# Nanobody variants against a Saprospirales DUF465 domain-containing protein

The target was a DUF465 domain-containing protein from Saprospirales.

Target sequence: MENVKIKDERIARISDLLEQIQSVDEMISLHEDKGDQEDLMLIQYKYRREQFLGELKEKLQELNINPSDLIAA

Starting nanobody, numbered sequentially along the chain: QLQLVESGGGLVQPGGSLRLSCEASGFTVSTSEMGWYRQAPGKQRELVAYIPRGRTPAYADSVKGRFTISRDNAKNTVYLQMNSLRPEDTAIYYCAKFDLSRGDPFAYYWGKGTPVTVSS

Predicted structure:
């Protein structure tokens, strides 16, 4: 019976980032479905998504997972 | 302790101008995502100006061309220059800081607000 007891703080942050991206993508979808492509809130959500992806890239690189590794898989 | 103190509001005639100030403490404005919200009586709070970290500011359509958000990094302050004011701009204006490093991507901090009244 294998148990997962210990989480690396870097892995914990990666999990949070994935949830944050999902939440922002739901808000982006809602605003785009209403047809308001130039909504200031939509601009803000897209900027937040960009920042989350940048941090995710950094955290993956700290674990020796480079963007090229993901593409080649 | 994070604090945002808005000032510069008041009573102004239509067509007039005001500059709102937001003095920040407990964090650095130059490395933060900042914005201005307003709330008129009986209306929902509206984001009117947004300045991302290291990017060009963005504005709500209702204020585009009339309002300008800016920073003074030496004073750790954000400004909202409001020109060609109209009665529908009457609201309490709030400075906001967004914190994307928290678990809630929509969390932000804001001050007590500064009231603006545009009336003849």
């Amino acid at each position: 019976m294998e148990n997962v007891k210990i989480k690396d703080e870097r892995i914990a942050r990666i999990s949070d980032l994935l949830e944050q991206i999902q939440s922002v993508d739901e808000m982006i979808s809602l605003h785009e479905d209403k047809g308001d492509q130039e909504d200031l809130m939509l601009i803000q959500y897209k900027y937040r998504r960009e920042q989350f992806l940048g941090e995710l890239k950094e955290k993956l690189q700290e674990l020796n997972i480079n963007p090229s590794d993901l593409i080649a898989a | 302790q994070l604090q945002l103190v808005e000032s510069g509001g008041g009573l102004v005639q239509p067509g007039g101008s005001l500059r709102l100030s937001c003095e920040a403490s407990g964090f650095t404005v130059s490395t933060s995502e900042m914005g201005w919200y307003r709330q008129a009586p009986g209306k929902q709070r509206e984001l009117v100006a947004y300045i991302p970290r290291g990017r060009t500011p963005a504005y709500a359509d209702s204020v585009k061309g009339r309002f300008t958000i800016s920073r003074d990094n030496a004073k750790n302050t954000v400004y909202l220059q409001m020109n060609s004011l109209r009665p529908e701009d009457t609201a309490i204006y709030y400075c906001a800081k967004f914190d994307l490093s928290r678990g809630d991507p929509f969390a932000y901090y804001w001050g007590k607000g500064t009231p603006v009244t545009v009336s003849s």

None of these binders was made or assayed; all structures and binding effects were computed.

## 1. Glu33Pro/Arg102Leu

According to the prediction, Glu33Pro/Arg102Leu made the starting binder worse at holding the target. The mutations replaced charged residues in CDR1 and CDR3 with nonpolar ones. Neither binder could be placed reliably on the target, so no contact explained the difference. The starting sequence remained the working design.

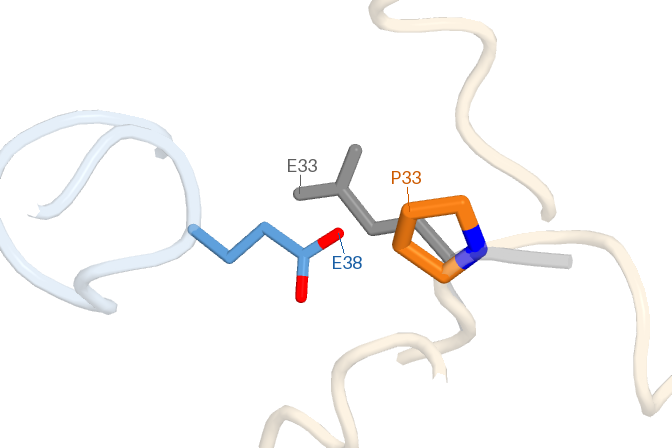
Glu33Pro near target Glu38, with the old binder laid onto the new pose, the old side chain in gray, the new one in orange and the target in blue. Here and below, any dashes link polar atoms that lie close in one sampled model; the text counts only contacts that most of the models share.

## 2. Tyr59Trp/Ser101Leu/Arg102Ser

Tyr59Trp/Ser101Leu/Arg102Ser, compared with the working design, was predicted to reduce affinity. It enlarged an aromatic residue in CDR2, while adding a hydrophobic side chain to CDR3 and removing a positive charge there. The binding mode stayed uncertain, and the mutant was set aside.

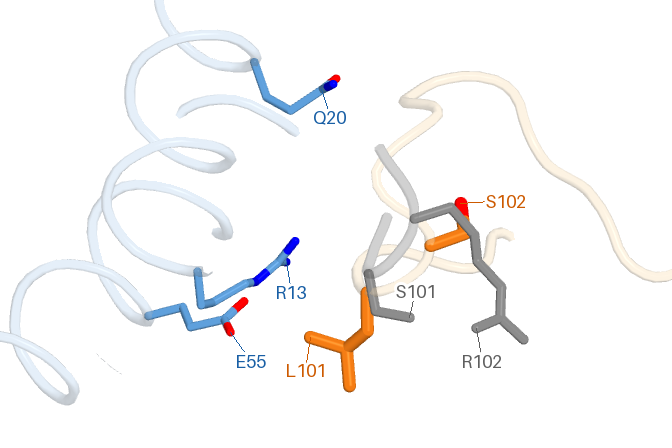
Ser101Leu and Arg102Ser with target Arg13, Gln20 and Glu55.

## 3. Ser32Ala/Glu33Ala/Arg102Ser

For the Ser32Ala/Glu33Ala/Arg102Ser mutant, the computed affinity declined. CDR1 lost a hydroxyl and a carboxylate, and CDR3 lost a long basic side chain. Without a dependable model of either complex, the decline could not be traced to an interaction, and the working design was unchanged.

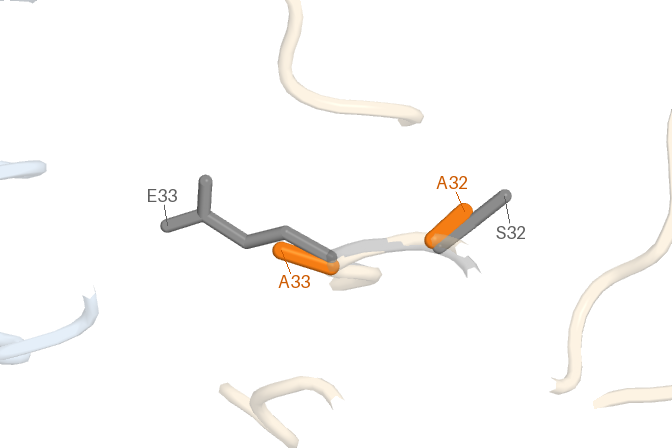
Ser32Ala and Glu33Ala, with the old binder laid onto the new pose and no target residue near enough to draw.

## 4. Arg53Ile/Gly103Lys

In the prediction, Arg53Ile/Gly103Lys made the binder better at holding the target, and a well-defined complex emerged. Ile53 in CDR2 formed a backbone hydrogen bond with target Tyr47. Lys103 in CDR3 lay against target Asp16 and formed a backbone hydrogen bond with target Gln20.

Lysine plausibly suited its acidic neighbor, and replacing glycine may have restrained the loop, but neither mutation could be credited alone. The pair was carried forward in the new working design.

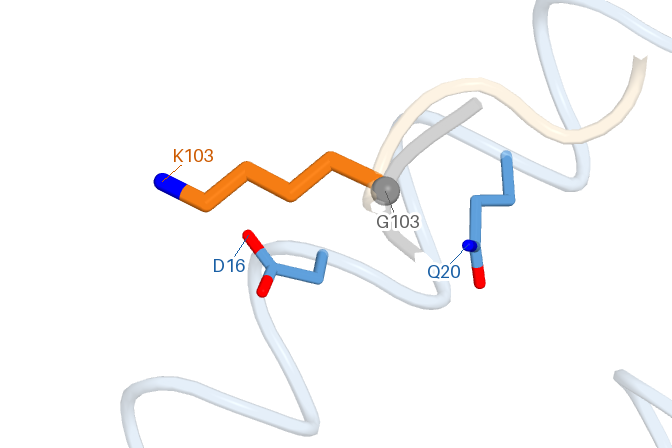
Gly103Lys with target Asp16 and Gln20.

## 5. Glu33Tyr/Pro105Val

Relative to the working design, Glu33Tyr/Pro105Val was predicted to reduce affinity sharply. Glu33 in CDR1 had rested against target Tyr47 and formed a salt bridge with target Arg48. Pro105 in CDR3 had nestled among target Gln20, Ser23, Val24 and Phe52, with a backbone hydrogen bond to Arg48. The mutant had no reliable placement, possibly because it disturbed both a charge pair and a close fit, and it was discarded.

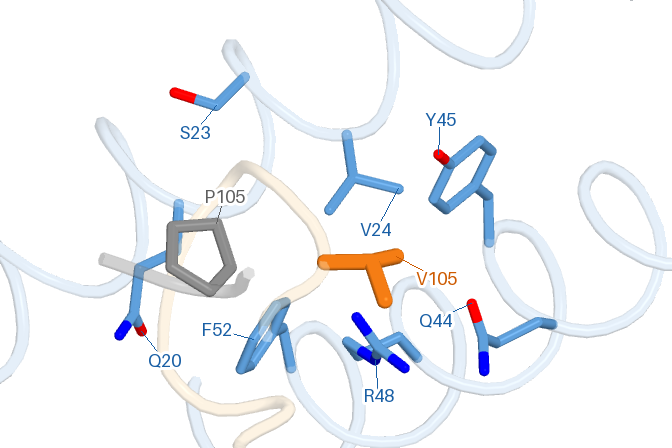
Pro105Val, with the mutant laid onto the earlier pose, among target residues including Gln20, Ser23, Val24, Arg48 and Phe52.

## 6. Ile53Val

For the Ile53Val mutant, the predicted affinity held roughly steady. Valine kept the backbone hydrogen bond between this CDR2 position and target Tyr47, suggesting that the extra carbon of isoleucine contributed little. The working design retained Ile53.

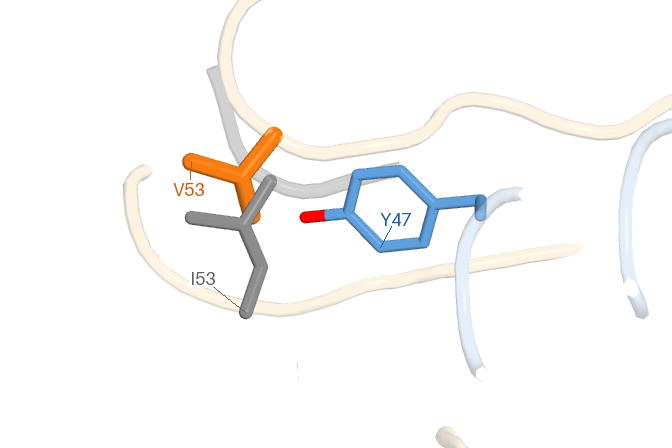
Ile53Val beside target Tyr47.

## 7. Tyr50Leu/Lys103Gly

According to the model, Tyr50Leu/Lys103Gly left the binder worse at holding the target. Tyr50 in CDR2 had leaned on target Gln44, while Lys103 had engaged target Asp16 and Gln20. With the aromatic ring removed and the flexible glycine restored, the binding mode became uncertain again. Either change could have been responsible, and neither was kept.

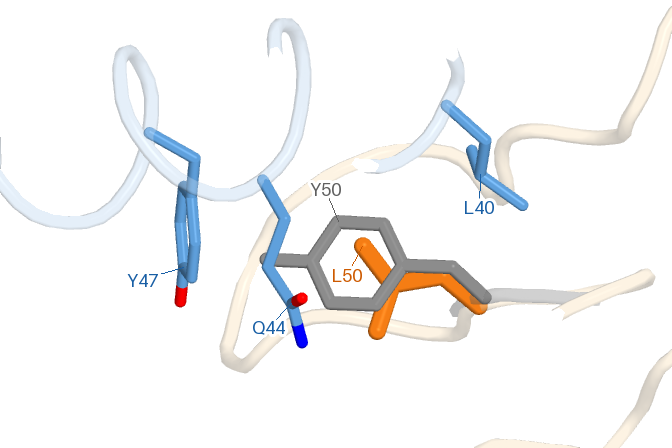
Tyr50Leu with target Leu40, Gln44 and Tyr47.

## 8. Ile53Val/Phe98Tyr/Arg102Ser

Ile53Val/Phe98Tyr/Arg102Ser, compared with the working design, was predicted to enhance affinity. Val53 preserved the backbone hydrogen bond to target Tyr47. In CDR3, Tyr98 lay against target Arg48 as phenylalanine had, and Ser102 preserved the backbone hydrogen bond to target Gln20. Nearby, binder Leu100 lost its contact with target Phe52.

These contacts did not explain the gain. Ile53Val had been about neutral alone, which hinted at the CDR3 mutations without distinguishing between them. All three entered the working design.

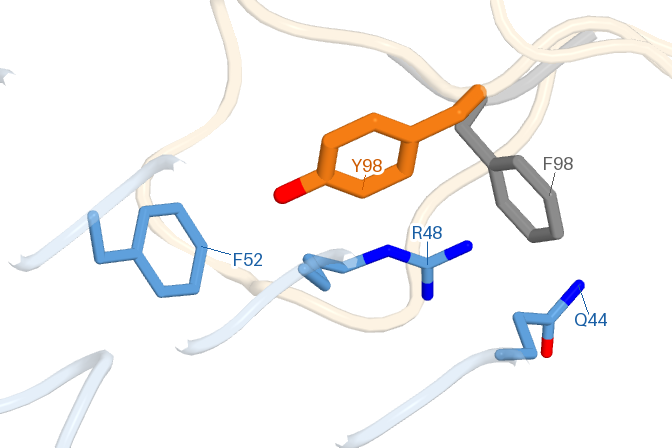
Phe98Tyr with target Gln44, Arg48 and Phe52.

## 9. Pro105Val

For the Pro105Val mutant, the modelled affinity declined. Valine touched the same target residues as proline (Gln20, Ser23, Val24 and Phe52) and kept the backbone hydrogen bond to target Arg48. However, binder Lys103 lost its backbone hydrogen bond to target Gln20, and binder Phe106 lost contact with target Val24. The proline ring, which restricts the backbone, may therefore have held its CDR3 neighbors in position. Pro105 was retained.

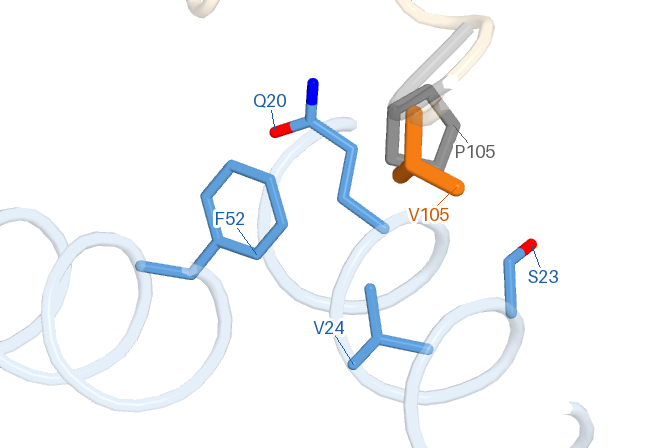
Pro105Val with target Gln20, Ser23, Val24 and Phe52.

## 10. Glu33Tyr/Pro105Tyr

According to the prediction, Glu33Tyr/Pro105Tyr made the binder far worse at holding the target. No trustworthy complex was obtained. Tyrosine could not replace the salt bridge from binder Glu33 to target Arg48, and it may have been too bulky for the space that binder Pro105 had filled beside target Val24 and Phe52. The two effects were not separated, and the mutant was dropped.

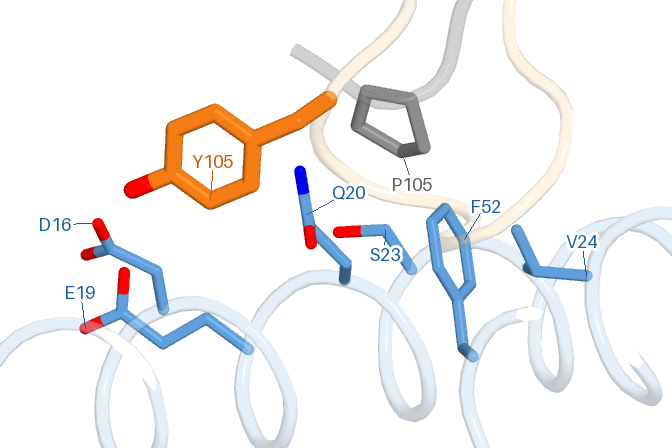
Pro105Tyr, with the mutant laid onto the earlier pose, among target residues including Gln20, Ser23, Val24 and Phe52.

## 11. Glu33Trp

Against the working design, Glu33Trp was predicted to reduce affinity greatly. This mutation alone was enough to leave the binder without a reliable placement. Although tryptophan can stack with tyrosine and arginine, it did not substitute for glutamate beside target Tyr47 and Arg48. Loss of the salt bridge, perhaps compounded by bulk, was a likely cause. Glu33 stayed.

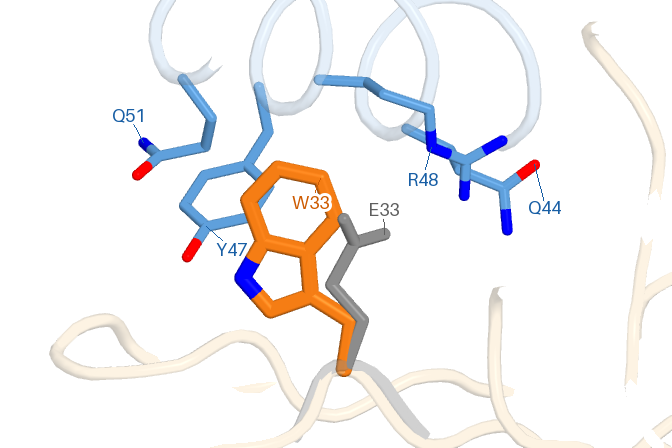
Glu33Trp, with the mutant laid onto the earlier pose, near target Gln44, Tyr47, Arg48 and Gln51.

## 12. Glu33His/Val53Met

For the Glu33His/Val53Met mutant, the computed affinity fell steeply. Both original residues had engaged target Tyr47, and the mutant could no longer be positioned with confidence. The effect of methionine was not isolated, but histidine, like every earlier replacement of binder Glu33, lacked a negative charge to pair with target Arg48. Neither mutation was adopted.

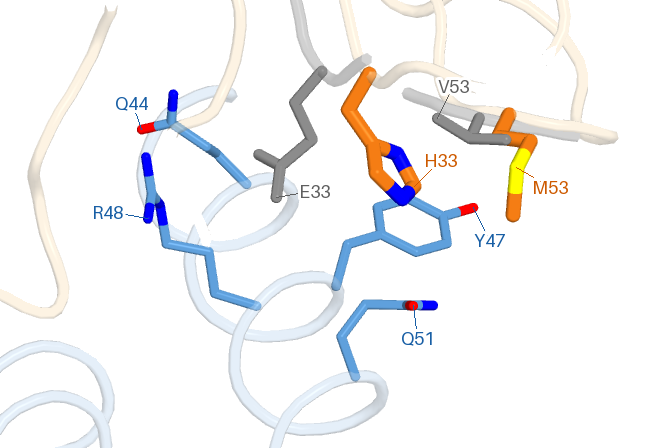
Glu33His and Val53Met with target Gln44, Tyr47, Arg48 and Gln51.

## 13. Asp104Ser

In the prediction, Asp104Ser made the binder neither appreciably better nor worse at holding the target. Neither residue at this CDR3 position made a persistent target contact, which probably accounted for the tolerance. Binder Tyr108 gained packing against target Arg48 without evident benefit, and the working design kept Asp104.

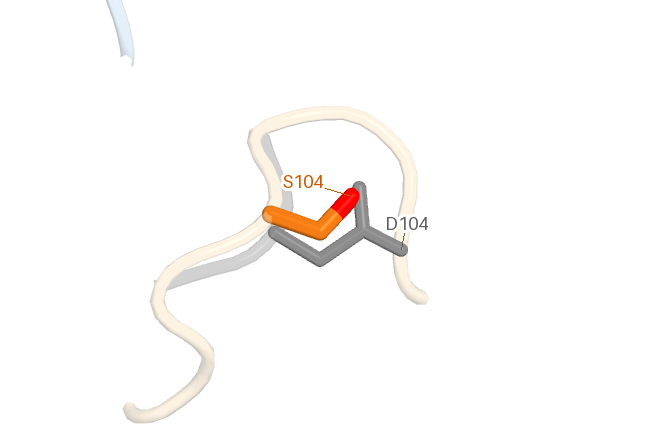
Asp104Ser, with no target residue near enough to draw.

## 14. Leu100Asp

Leu100Asp, compared with the working design, was predicted to enhance affinity. Leu100 in CDR3 no longer had a stable target contact at this stage, and aspartate made none either, so direct interactions did not explain the result. A charged residue may have been better suited to solvent exposure or to the bound shape of the loop. The mutation was carried forward.

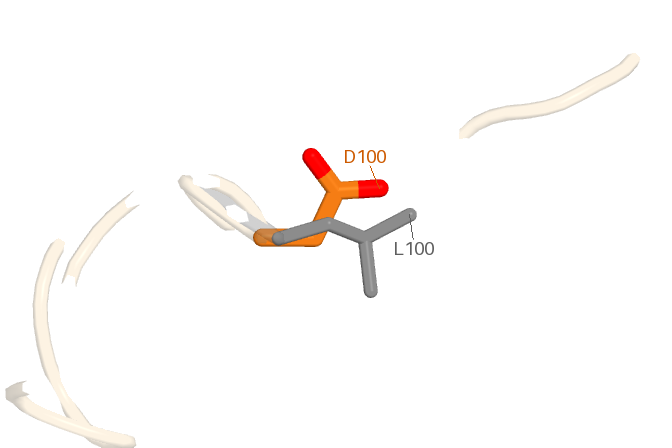
Leu100Asp, with no target residue within drawing distance.

## 15. Tyr59Ile/Phe106Glu

For the Tyr59Ile/Phe106Glu mutant, the predicted affinity declined sharply. Position 59 in CDR2 only grazed target Leu40, before and after. Phe106 in CDR3 had covered target Ser23, Val24, Met27 and Tyr45, whereas glutamate reached only Tyr45, to which it also hydrogen-bonded. Binder Lys103 lost its backbone hydrogen bond to target Gln20, and binder Pro105 no longer lay against that residue.

New contacts, including binder Tyr98 with target Phe52 and binder Asp100 with target Gln20, did not compensate. A charge on a largely hydrophobic patch seemed the likelier cause, although the mutations were not tried separately. Both were rejected.

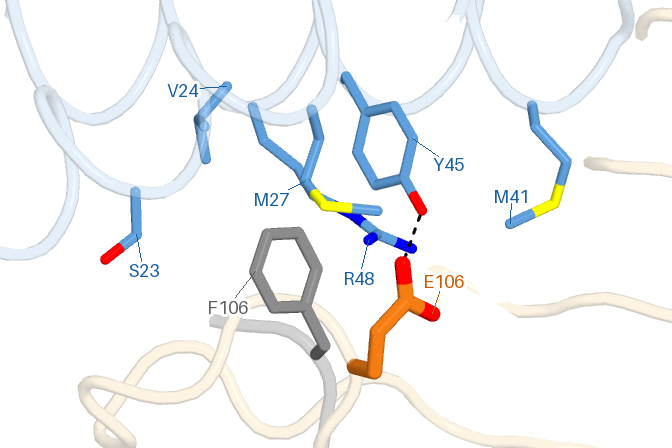
Phe106Glu with target Ser23, Val24, Met27, Met41, Tyr45 and Arg48.

## 16. Tyr50Leu/Val53Leu

According to the model, Tyr50Leu/Val53Leu made the binder worse at holding the target. In CDR2, Tyr50 had spanned target Ile43 and Gln44, but Leu50 touched only Gln44, and binder Ala58 also lost contact with Ile43. Leu53 kept the backbone hydrogen bond to target Tyr47, and binder Glu33 gained a hydrogen bond to target Gln44. Poorer coverage of Ile43 may have outweighed that gain. The working design was unchanged.

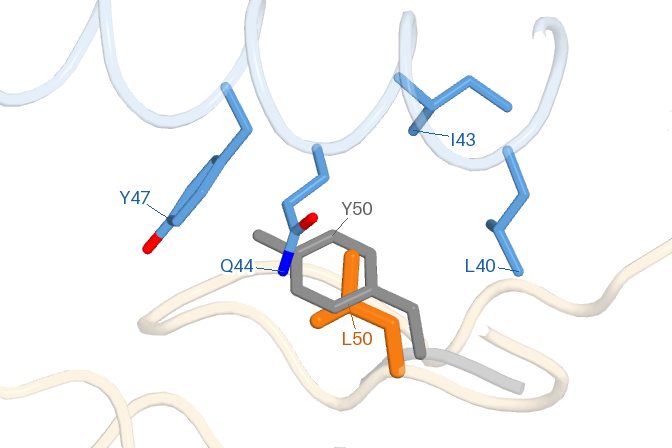
Tyr50Leu with target Leu40, Ile43, Gln44 and Tyr47.

## 17. Ala58Ile/Tyr108Arg

Relative to the working design, Ala58Ile/Tyr108Arg was predicted to reduce affinity. Ile58 in CDR2 kept alanine's contact with target Ile43 and also reached target Leu40. In CDR3, Tyr108 had hydrogen-bonded to target Gln44 and Arg48, but arginine retained only the bond to Gln44. Binder Pro105 lost its backbone hydrogen bond to Arg48 as well. A positive charge near that target arginine may have unsettled these interactions, though a cost from Ile58 could not be excluded. Neither mutation was kept.

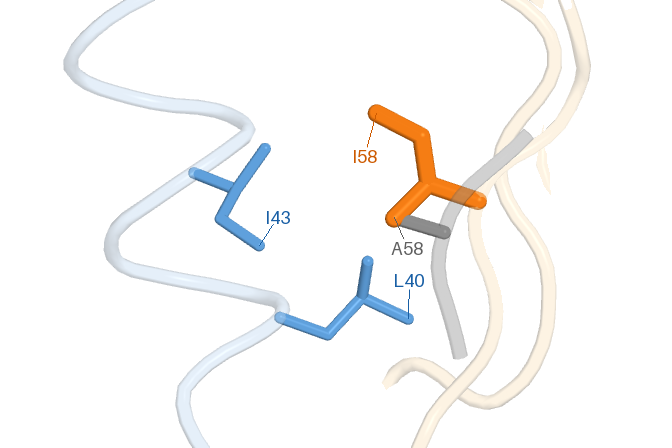
Ala58Ile with target Leu40 and Ile43.

## The resulting design and the target's preferences

The best design was mutant 14, which differed from the start by Arg53Val/Phe98Tyr/Leu100Asp/Arg102Ser/Gly103Lys. It was predicted to bind far better than the starting nanobody, and its interface was modelled with moderate confidence.

Final sequence: QLQLVESGGGLVQPGGSLRLSCEASGFTVSTSEMGWYRQAPGKQRELVAYIPVGRTPAYADSVKGRFTISRDNAKNTVYLQMNSLRPEDTAIYYCAKYDDSSKDPFAYYWGKGTPVTVSS

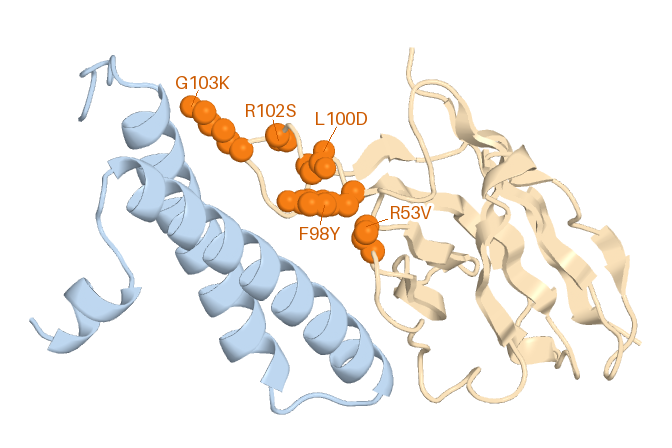
The whole final complex, with the target in pale blue, the binder in pale orange and the side chains that differ from the start as orange spheres.

The predictions favored a binder that surrounded target Arg48, with a carboxylate at binder position 33, an aromatic ring at 98 and a hydrogen-bonding tyrosine at 108. On the helical surface around target Val24, they favored a rigid proline at binder position 105 and a large hydrophobic ring at 106. Binder Ser102 and Lys103 added backbone hydrogen bonds to target Gln20, with the lysine beside target Asp16.

In CDR2, the preferred design covered target Ile43 and Gln44 with the aromatic Tyr50, while valine and isoleucine served about equally at 53. Other modelled contacts were never varied: binder Arg55 formed a salt bridge with target Glu50, framework Tyr37 hydrogen-bonded to target Gln44, and framework Leu47 lay against target Leu40, Met41 and Gln44. Away from direct contact, aspartate was preferred to leucine at binder position 100, and 104 tolerated serine.

The clearest changes to avoid, according to the predictions, were replacements of binder Glu33 and Pro105, each supported by a single mutant as well as by combinations. Glutamate at 106, arginine at 108, leucine at 50 and glycine at 103 also appeared unfavorable, although each was assessed only alongside another mutation.